# Design review: a nanobody against a bacterial DUF3024 domain-containing protein

The nanobody covered a surface of the bacterial DUF3024 domain-containing protein made largely of loops, with contributions from strands and helices. Aliphatic side chains and tryptophans offered nonpolar packing there, interspersed with glutamines and charges of both signs.

Target sequence: MTDQARRGEAAPRAPLSSSSMRLPVRVRTQAEFVLAKFCREQIAPAVADQVRLEYEVHGLTAILVERRPPWPSQTPDEEWQRIPIARFRFTVDSARWTLDWPDRDDRWHRYEFTGAKTLAGLLREVDRDPTGIFWG

Starting nanobody sequence: QVQLVESGGGLVQAGGSLRLSCVVSGSIGRNYRVGWYRQAPGKQRELVAAIDSRGNIGYVDSVKGRFTISKDNAKKTVYLQMNSLKPEDTADYFCNLLKRGKGWIAVWGQGTQVTVSS

In silico complex, binder last:
Amino acid sequence: MTDQARRGEAAPRAPLSSSSMRLPVRVRTQAEFVLAKFCREQIAPAVADQVRLEYEVHGLTAILVERRPPWPSQTPDEEWQRIPIARFRFTVDSARWTLDWPDRDDRWHRYEFTGAKTLAGLLREVDRDPTGIFWG
Amino acid sequence: QVQLVESGGGLVQAGGSLRLSCVVSGSIGRNYRVGWYRQAPGKQRELVAAIDSRGNIGYVDSVKGRFTISKDNAKKTVYLQMNSLKPEDTADYFCNLLKRGKGWIAVWGQGTQVTVSS
């Protein structure tokens, strides 16, 4: 049985195989607080009709997602376009986070970073984006 | 500062063609969207076509098959090729850049007039 804060992928409780593990409750609560704050603070009201930020939580992974409005000719029930920006993965044994970036085919690649391995620290790195790989 | 300058508008007969250009001065960034909008007298501004940094392209139905949006990264220019023009395409055409700076910012050009006569 799997659950998440914002977007569904729909898994269990006791330690199982690594594919079925979920964030410990305290880690998830902290992660959602940090991610929600980041997403709110990045988007001024003046641009909110053209871009939004959201996050998703899946097992031990959180994904920062940009949303763009659908084209006017699309059906009324089409969702805003989903553009993955960054993936954060939690390692239970070390209590550390890692950071990945998506290529044009939405394949994830490890972002090598020697600074803090906390979610907040990695989000600051994404915000600063010194290589331009996340935002340009 | 980022600025947008449109050009290529003018007077053309129905059935004719025009190519609009939107030149971006300053940094365009990696994560951006450029849209061509138009506004006819007495009407709201509407999105006509858009292209993003990943190469995704979209058009409003009324221009599909007639208009083509494209970009030249070296010249930092976005084009709108308008073929088979109709009087109802008459409008002031604006480009809009949505980009990442300190947060997200939107920049508008001053516009270029397209007039299609029958």

All structures and outcomes here were computed, and none was confirmed by experiment.

In the starting model, the binder's CDR3 placed Leu98 against target Val47, Gln50 and Val51, Arg100 against Gln42, Asp127 and Trp135, and Trp104 against Ile43, Val47, Val51, Glu66 and Trp135. CDR1 reached target Arg68 and the C-terminal loop, while CDR2 and framework residues helped cover target Trp71 and Pro72. Each variant was built on and compared with the reference, meaning the best design up to that point.

## The initial CDR1 and CDR3 contacts

The Arg33Asn variant's predicted affinity stayed about level with the start, which remained the reference. In CDR1, Arg33 had lain against target Arg68 and Trp71, whereas asparagine only grazed them. Hydrogen bonds from binder Arg30 to target Thr131 and from binder Arg54 to target Arg104 also disappeared. Relief of the like-charge pairing with Arg68 may have offset these losses.

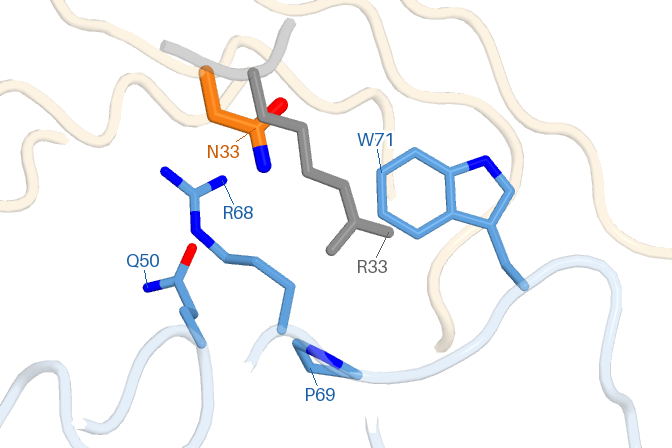
Arg33Asn near target Gln50, Arg68 and Trp71, with the old side chain gray, the new one orange and target residues blue. In every panel, a dashed line is a polar contact in that particular model; the text follows the consensus of the predictions, so the two can differ.

When Trp104Arg was introduced into CDR3, modelled binding weakened. The tryptophan had covered a mostly nonpolar patch including target Ile43, Val47, Val51 and Trp135. The variant could not be placed reliably, but a flexible, charged side chain was plausibly a poor match for that patch, even with target Glu66 nearby.

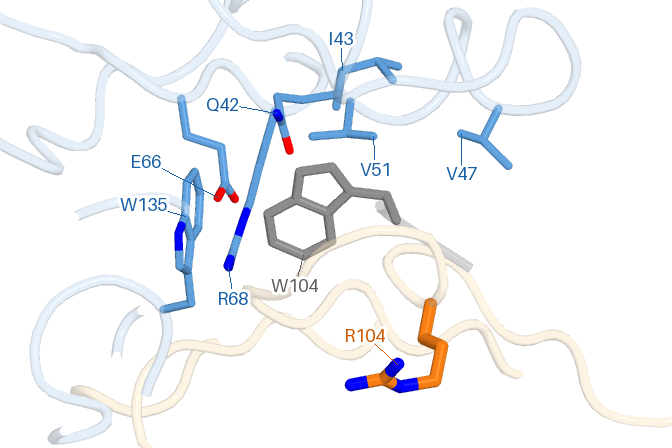
Binder Trp104Arg among target Ile43, Val47, Val51, Glu66 and Trp135.

With Gly58Ala + Arg100Leu, affinity was expected to fall below the reference. Gly58 in CDR2 had only brushed target Trp71, while Arg100 had a hydrogen bond to target Gln42, a salt bridge to Asp127 and packing against Trp135. No dependable pose emerged. A leucine side chain can make neither polar interaction, which suggested a cause, although this variant did not separate the two replacements.

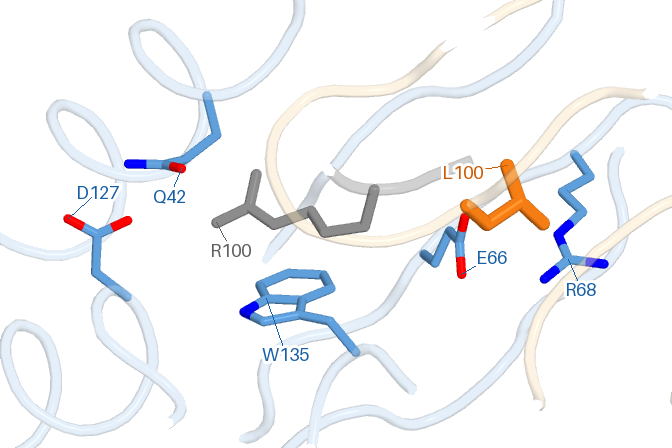
Arg100Leu with target Gln42, Asp127 and Trp135.

For Arg30Gln + Leu98Asn, the prediction was essentially unaltered binding, and the pair was not adopted. Gln30 in CDR1 still met target Gly136 but lacked the arginine's contact with Gly132 and hydrogen bond to the Thr131 backbone. Asn98 only skimmed target Val47, Gln50 and Val51, where leucine had packed, and binder Trp104 lost Val47. Either these contacts contributed little at this stage or opposing effects cancelled.

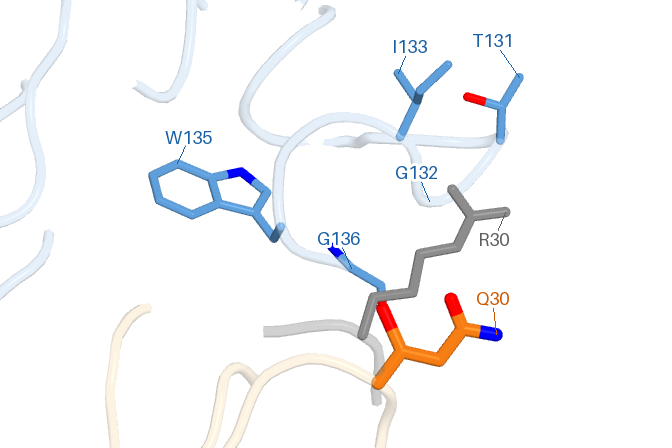
Arg30Gln beside target Thr131, Gly132 and Gly136.

The Arg100Asn variant's computed affinity decreased. Its pose was uncertain, so new contacts could not be assigned. Asparagine is short and neutral, and it probably could not reproduce the arginine's reach across target Gln42, Asp127 and Trp135. Polarity alone appeared insufficient.

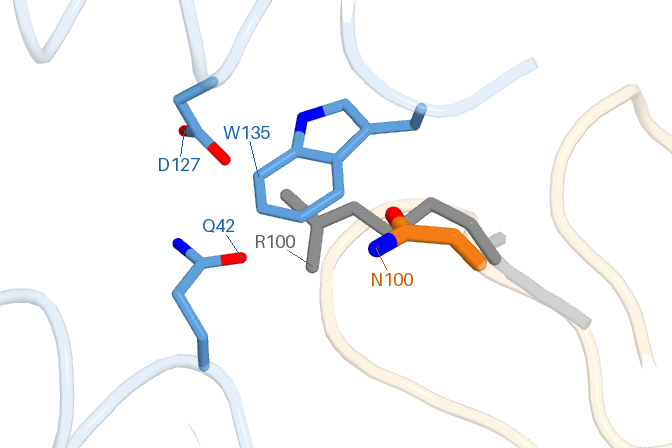
Arg100Asn with target Gln42, Asp127 and Trp135.

## CDR3 and the surface around target Val51

Introducing Trp104Phe greatly improved predicted binding, and this variant became the reference. Phenylalanine kept the contacts with target Ile43, Val51, Glu66 and Trp135, exchanged Val47 for Leu53, and formed a backbone-to-backbone hydrogen bond with Gln42. The smaller ring may have seated more closely in the patch and let the main chains pair. The gain came despite loss of the hydrogen bond between the binder's Arg54 backbone and target Arg104.

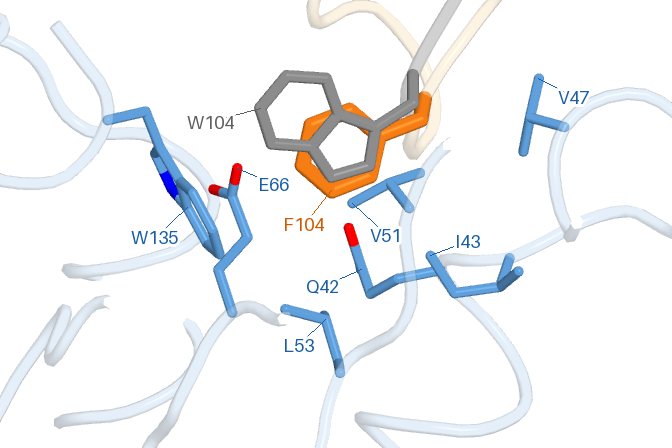
Trp104Phe among target Gln42, Ile43, Val51, Leu53 and Trp135.

With Arg100Leu alone, affinity was predicted to sink far below the new reference. The variant had no trustworthy pose. Leucine might still pack against target Trp135, but it offers nothing to Gln42 or Asp127 in place of the arginine's polar bonds. On this background, the replacement was harmful without Gly58Ala.

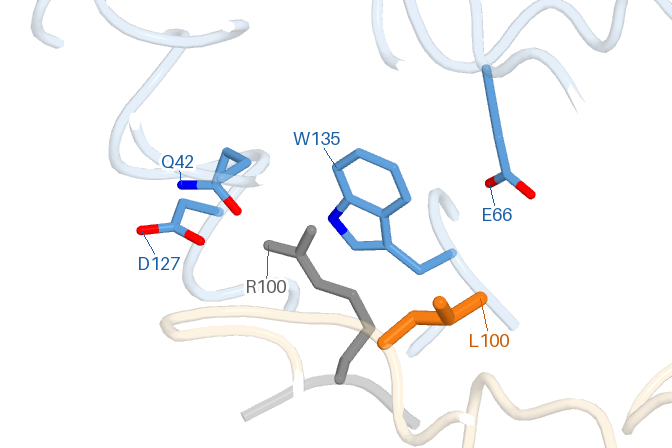
Arg100Leu, with the variant laid onto the earlier design's pose, near target Gln42, Asp127 and Trp135.

The model indicated severely impaired binding for Phe104Asn. Asparagine held no stable contact where the ring had packed, and the binder shifted. Its Leu98 left target Val47 and Val51, and its Arg100 lost the bond to target Gln42. New interactions, including a salt bridge from Arg100 to target Glu66, evidently did not compensate, suggesting that the ring had anchored the loop.

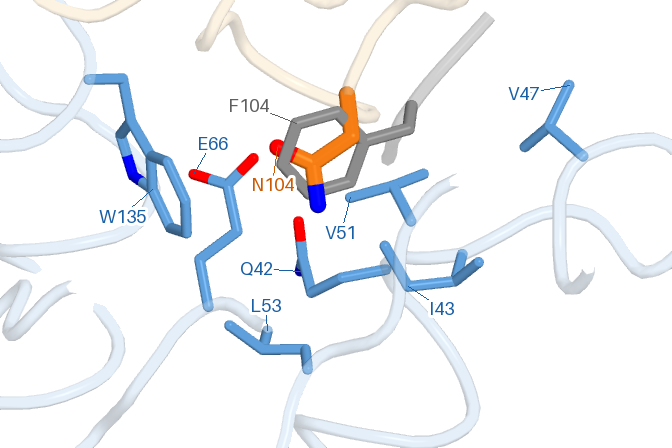
Phe104Asn among target Ile43, Val51, Leu53 and Trp135.

The Asn96His variant's predicted affinity dropped sharply. At this CDR3 position, both side chains made only glancing contact with target Gln50. The contacts did not explain so large an effect.

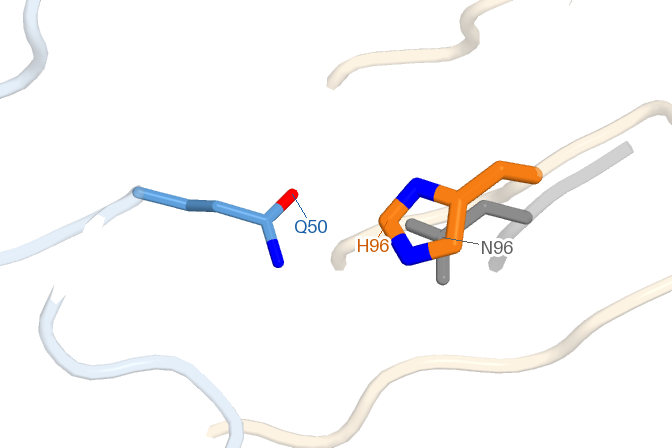
Asn96His beside target Gln50.

When Leu98Tyr was introduced, computed binding became much weaker. Leucine had rested against target Val47, Gln50 and Val51, and the variant gave no reliable arrangement. Since the smaller asparagine had been tolerated earlier, albeit in a pair and on another background, excess bulk seemed a likelier cause than polarity.

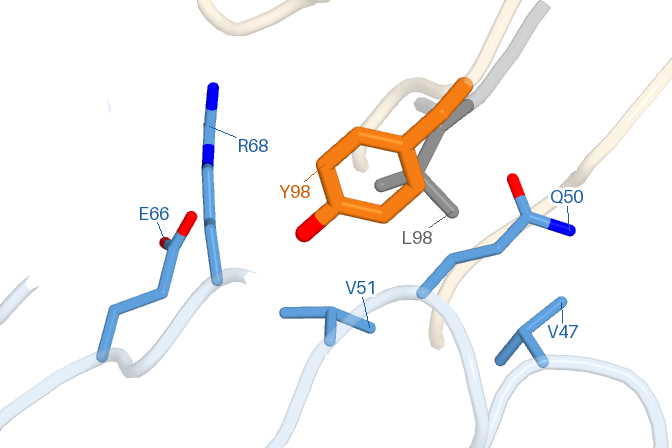
Leu98Tyr with target Val47, Gln50 and Val51.

## The target's C-terminal loop

With Arg30Ile, modelled affinity rose above the reference, and the replacement was carried forward with Phe104. By then Arg30 only grazed target Gly132 and Gly136, and isoleucine likewise brushed Asp129, Pro130 and Gly132. Its binder neighbour Asn31 gained a hydrogen bond to target Asp129, while binder Ala50 left target Trp71. The benefit may therefore have been indirect, with the branched side chain adjusting how CDR1 lay.

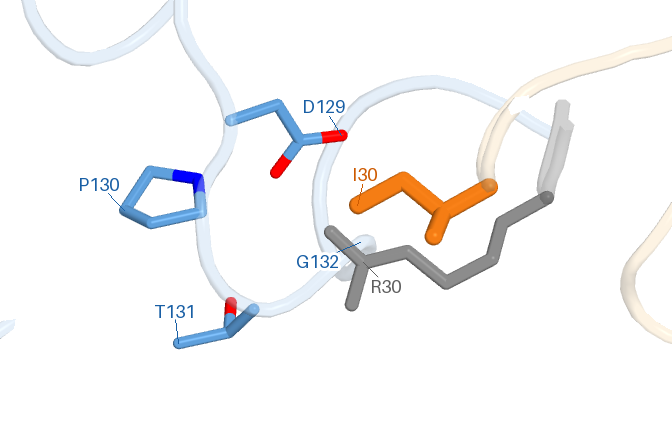
Arg30Ile beside target Asp129, Pro130, Thr131 and Gly132.

## CDR3 at target Gln50 and Glu66

The prediction for Asn96Gly was greatly impaired binding. In the updated reference, Asn96 formed a hydrogen bond to target Gln50, whereas glycine made no lasting contact. The pose moved, adding packing on target Trp71, Pro72 and Gly136 but breaking the links from binder Asn31 to target Asp129 and from binder Arg33 to target Glu66. Together with the histidine result, this suggested that asparagine's size and amide group helped position the binder.

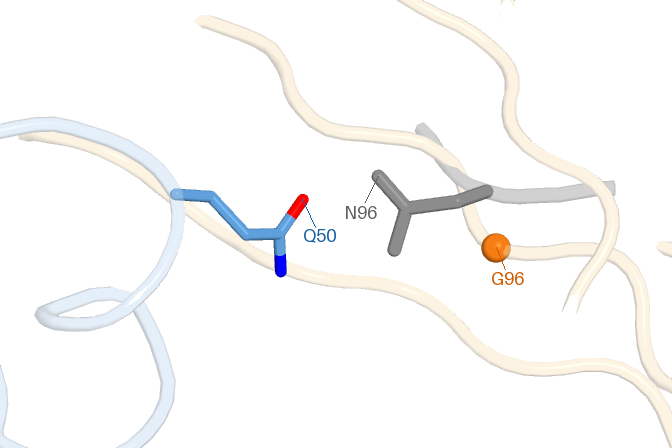
Asn96Gly beside target Gln50.

The Phe104Tyr variant's computed affinity fell steeply. Tyrosine retained the backbone bond to target Gln42 and the packing on Ile43, Val51 and Leu53, and added a hydrogen bond to Glu66. However, it lost target Trp135, and binder Asn31 lost its bond to target Asp129. Accommodating a hydroxyl in this largely nonpolar site may have cost more than the new bond returned.

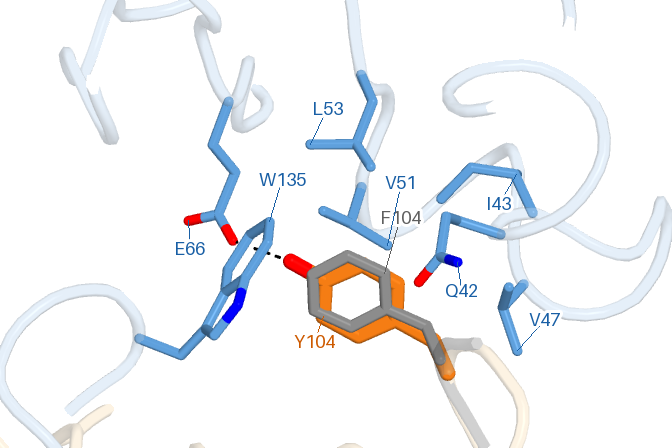
Phe104Tyr among target Gln42, Val51, Leu53, Glu66 and Trp135.

## CDR1 and CDR2 around target Arg68 and Trp71

Introducing Tyr32Thr + Ile51His improved predicted binding, and both replacements entered the reference. Neither binder position, in CDR1 and CDR2 respectively, touched the target consistently before or after. Elsewhere, binder Asp52 gained a salt bridge to target Arg68, the binder's Arg54 backbone regained its bond to target Arg104, and binder Leu98 packed against target Gln50. The pair may have reshaped the loops, but neither replacement could be credited alone.

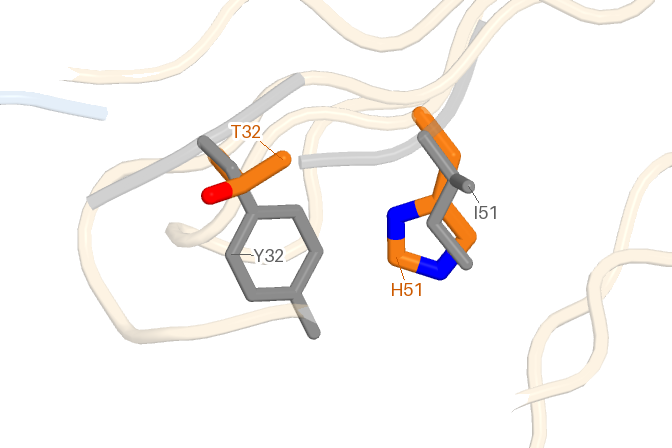
Tyr32Thr + Ile51His, with no target residue near enough to be drawn.

With Arg33Thr + His51Ile, affinity was expected to lie far below the reference. Arg33 had formed a salt bridge with target Glu66 while lying against Arg68. Threonine hydrogen-bonded to Arg68 but gave up the bridge, and binder Asn31 lost target Asp129 and Trp135. Binder position 51, back to isoleucine, still had no stable contact. Either replacement could have been responsible, especially as Arg33Asn had been neutral before that bridge appeared.

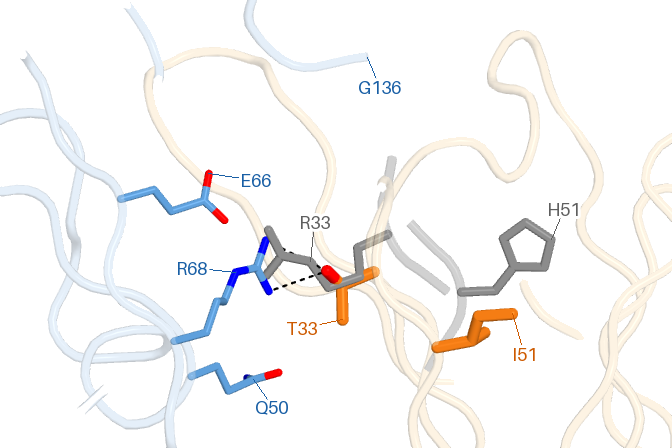
Arg33Thr + His51Ile with target Gln50, Glu66, Arg68 and Gly136.

For Tyr59His in CDR2, the model gave much poorer binding. Both rings only brushed target Trp71, so local contacts offered little explanation. Binder Asn31, Glu46 and Asp52 lost their contacts with target Asp129, Pro72 and Gly136, respectively, hinting that the tyrosine supported the wider binding face.

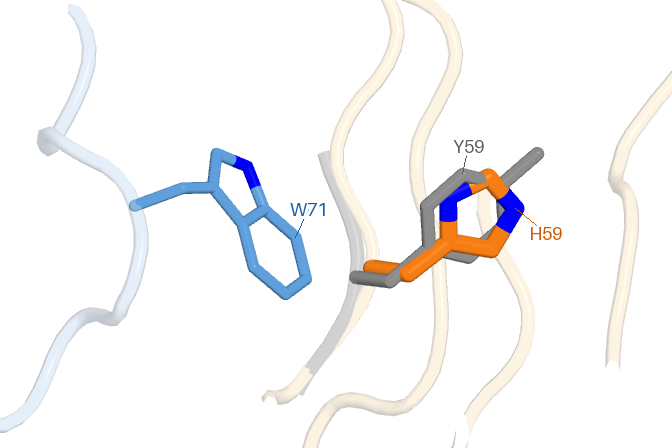
Tyr59His near target Trp71, with the old binder laid onto the new pose.

## CDR3 at target Gln42 and Asp127

The Arg100Lys + Gly103Ser variant's predicted affinity decreased. Lysine preserved the interactions with target Gln42, Asp127 and Trp135, and serine packed against Gln42, which glycine had scarcely reached. Binder Arg33 and Arg54 gained hydrogen bonds to the target backbone, but binder Asn31 lost target Asp129 and Trp135, and binder Asp52 lost target Gly136. The cause could have been lysine's different geometry, the loss of glycine's flexibility, or both.

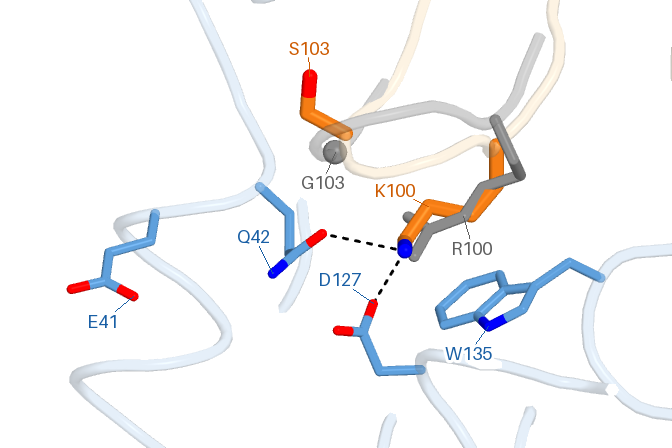
Arg100Lys + Gly103Ser with target Glu41, Gln42, Asp127 and Trp135.

When Arg100Trp was introduced, modelled binding weakened greatly. Tryptophan packed broadly against target Phe38, Gln42, Leu53, Asp127 and Trp135 and hydrogen-bonded to the Asp127 backbone. The arginine's salt bridge and bond to Gln42 were gone, however, and the pose shifted, with binder Asn31 losing target Asp129 and Trp135. Added packing apparently could not substitute for the charged group.

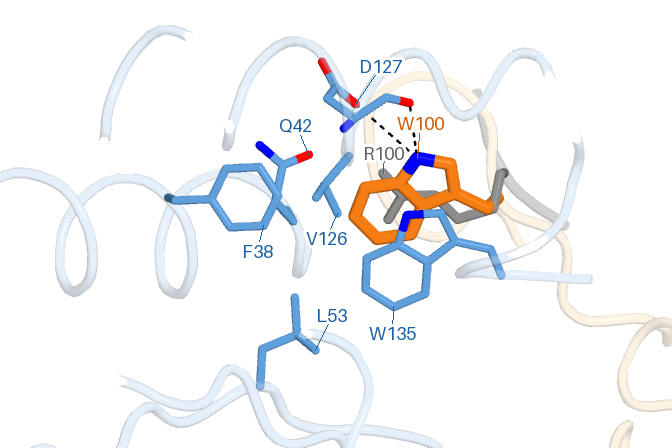
Arg100Trp among target Phe38, Gln42, Leu53, Asp127 and Trp135.

## The interface as a whole

The best design was Arg30Ile + Tyr32Thr + Ile51His + Trp104Phe. It had a confidently modelled interface and was predicted to bind far better than the start.

Final nanobody sequence: QVQLVESGGGLVQAGGSLRLSCVVSGSIGINTRVGWYRQAPGKQRELVAAHDSRGNIGYVDSVKGRFTISKDNAKKTVYLQMNSLKPEDTADYFCNLLKRGKGFIAVWGQGTQVTVSS

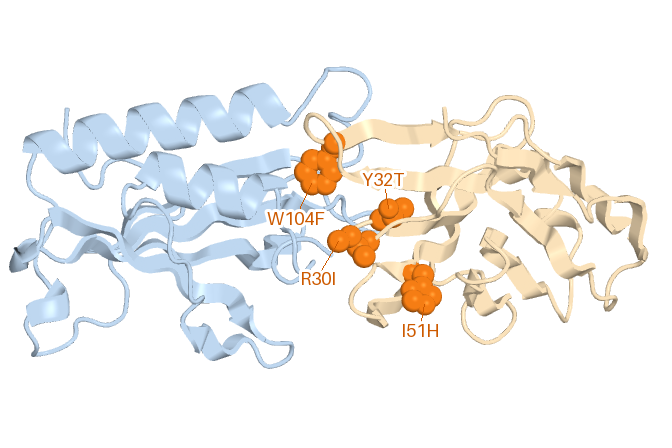
The final complex, with the target pale blue, the binder pale orange and side chains that differ from the start as orange spheres.

The predictions favored a binder anchored through CDR3. Position 104 did best with phenylalanine on target Ile43, Val51, Leu53 and Trp135, its backbone paired with Gln42. Position 100 did best with arginine linking target Gln42 and Asp127. Beside these, the preferred design kept the small amide of Asn96 on target Gln50 and the moderate bulk of Leu98 on target Val47 and Val51.

Around that core, the favored binder paired its Asn31, Arg33 and Asp52 with target Asp129, Glu66 and Arg68, respectively. Its Arg54 bonded to the backbone of target Ile133 and Phe134, and its framework covered target Trp71 and Pro72. Binder Ile30, the Thr32 and His51 pair, and Tyr59 were preferred despite little direct contact, so a lightly engaged position was not necessarily free to change.

The predictions argued against a larger ring, a hydroxyl or a polar side chain at binder position 104, uncharged residues at 100, tyrosine at 98, and histidine or glycine at 96. They also disfavored variants that gained a local contact while losing Asn31's hydrogen bond to the target's C-terminal loop.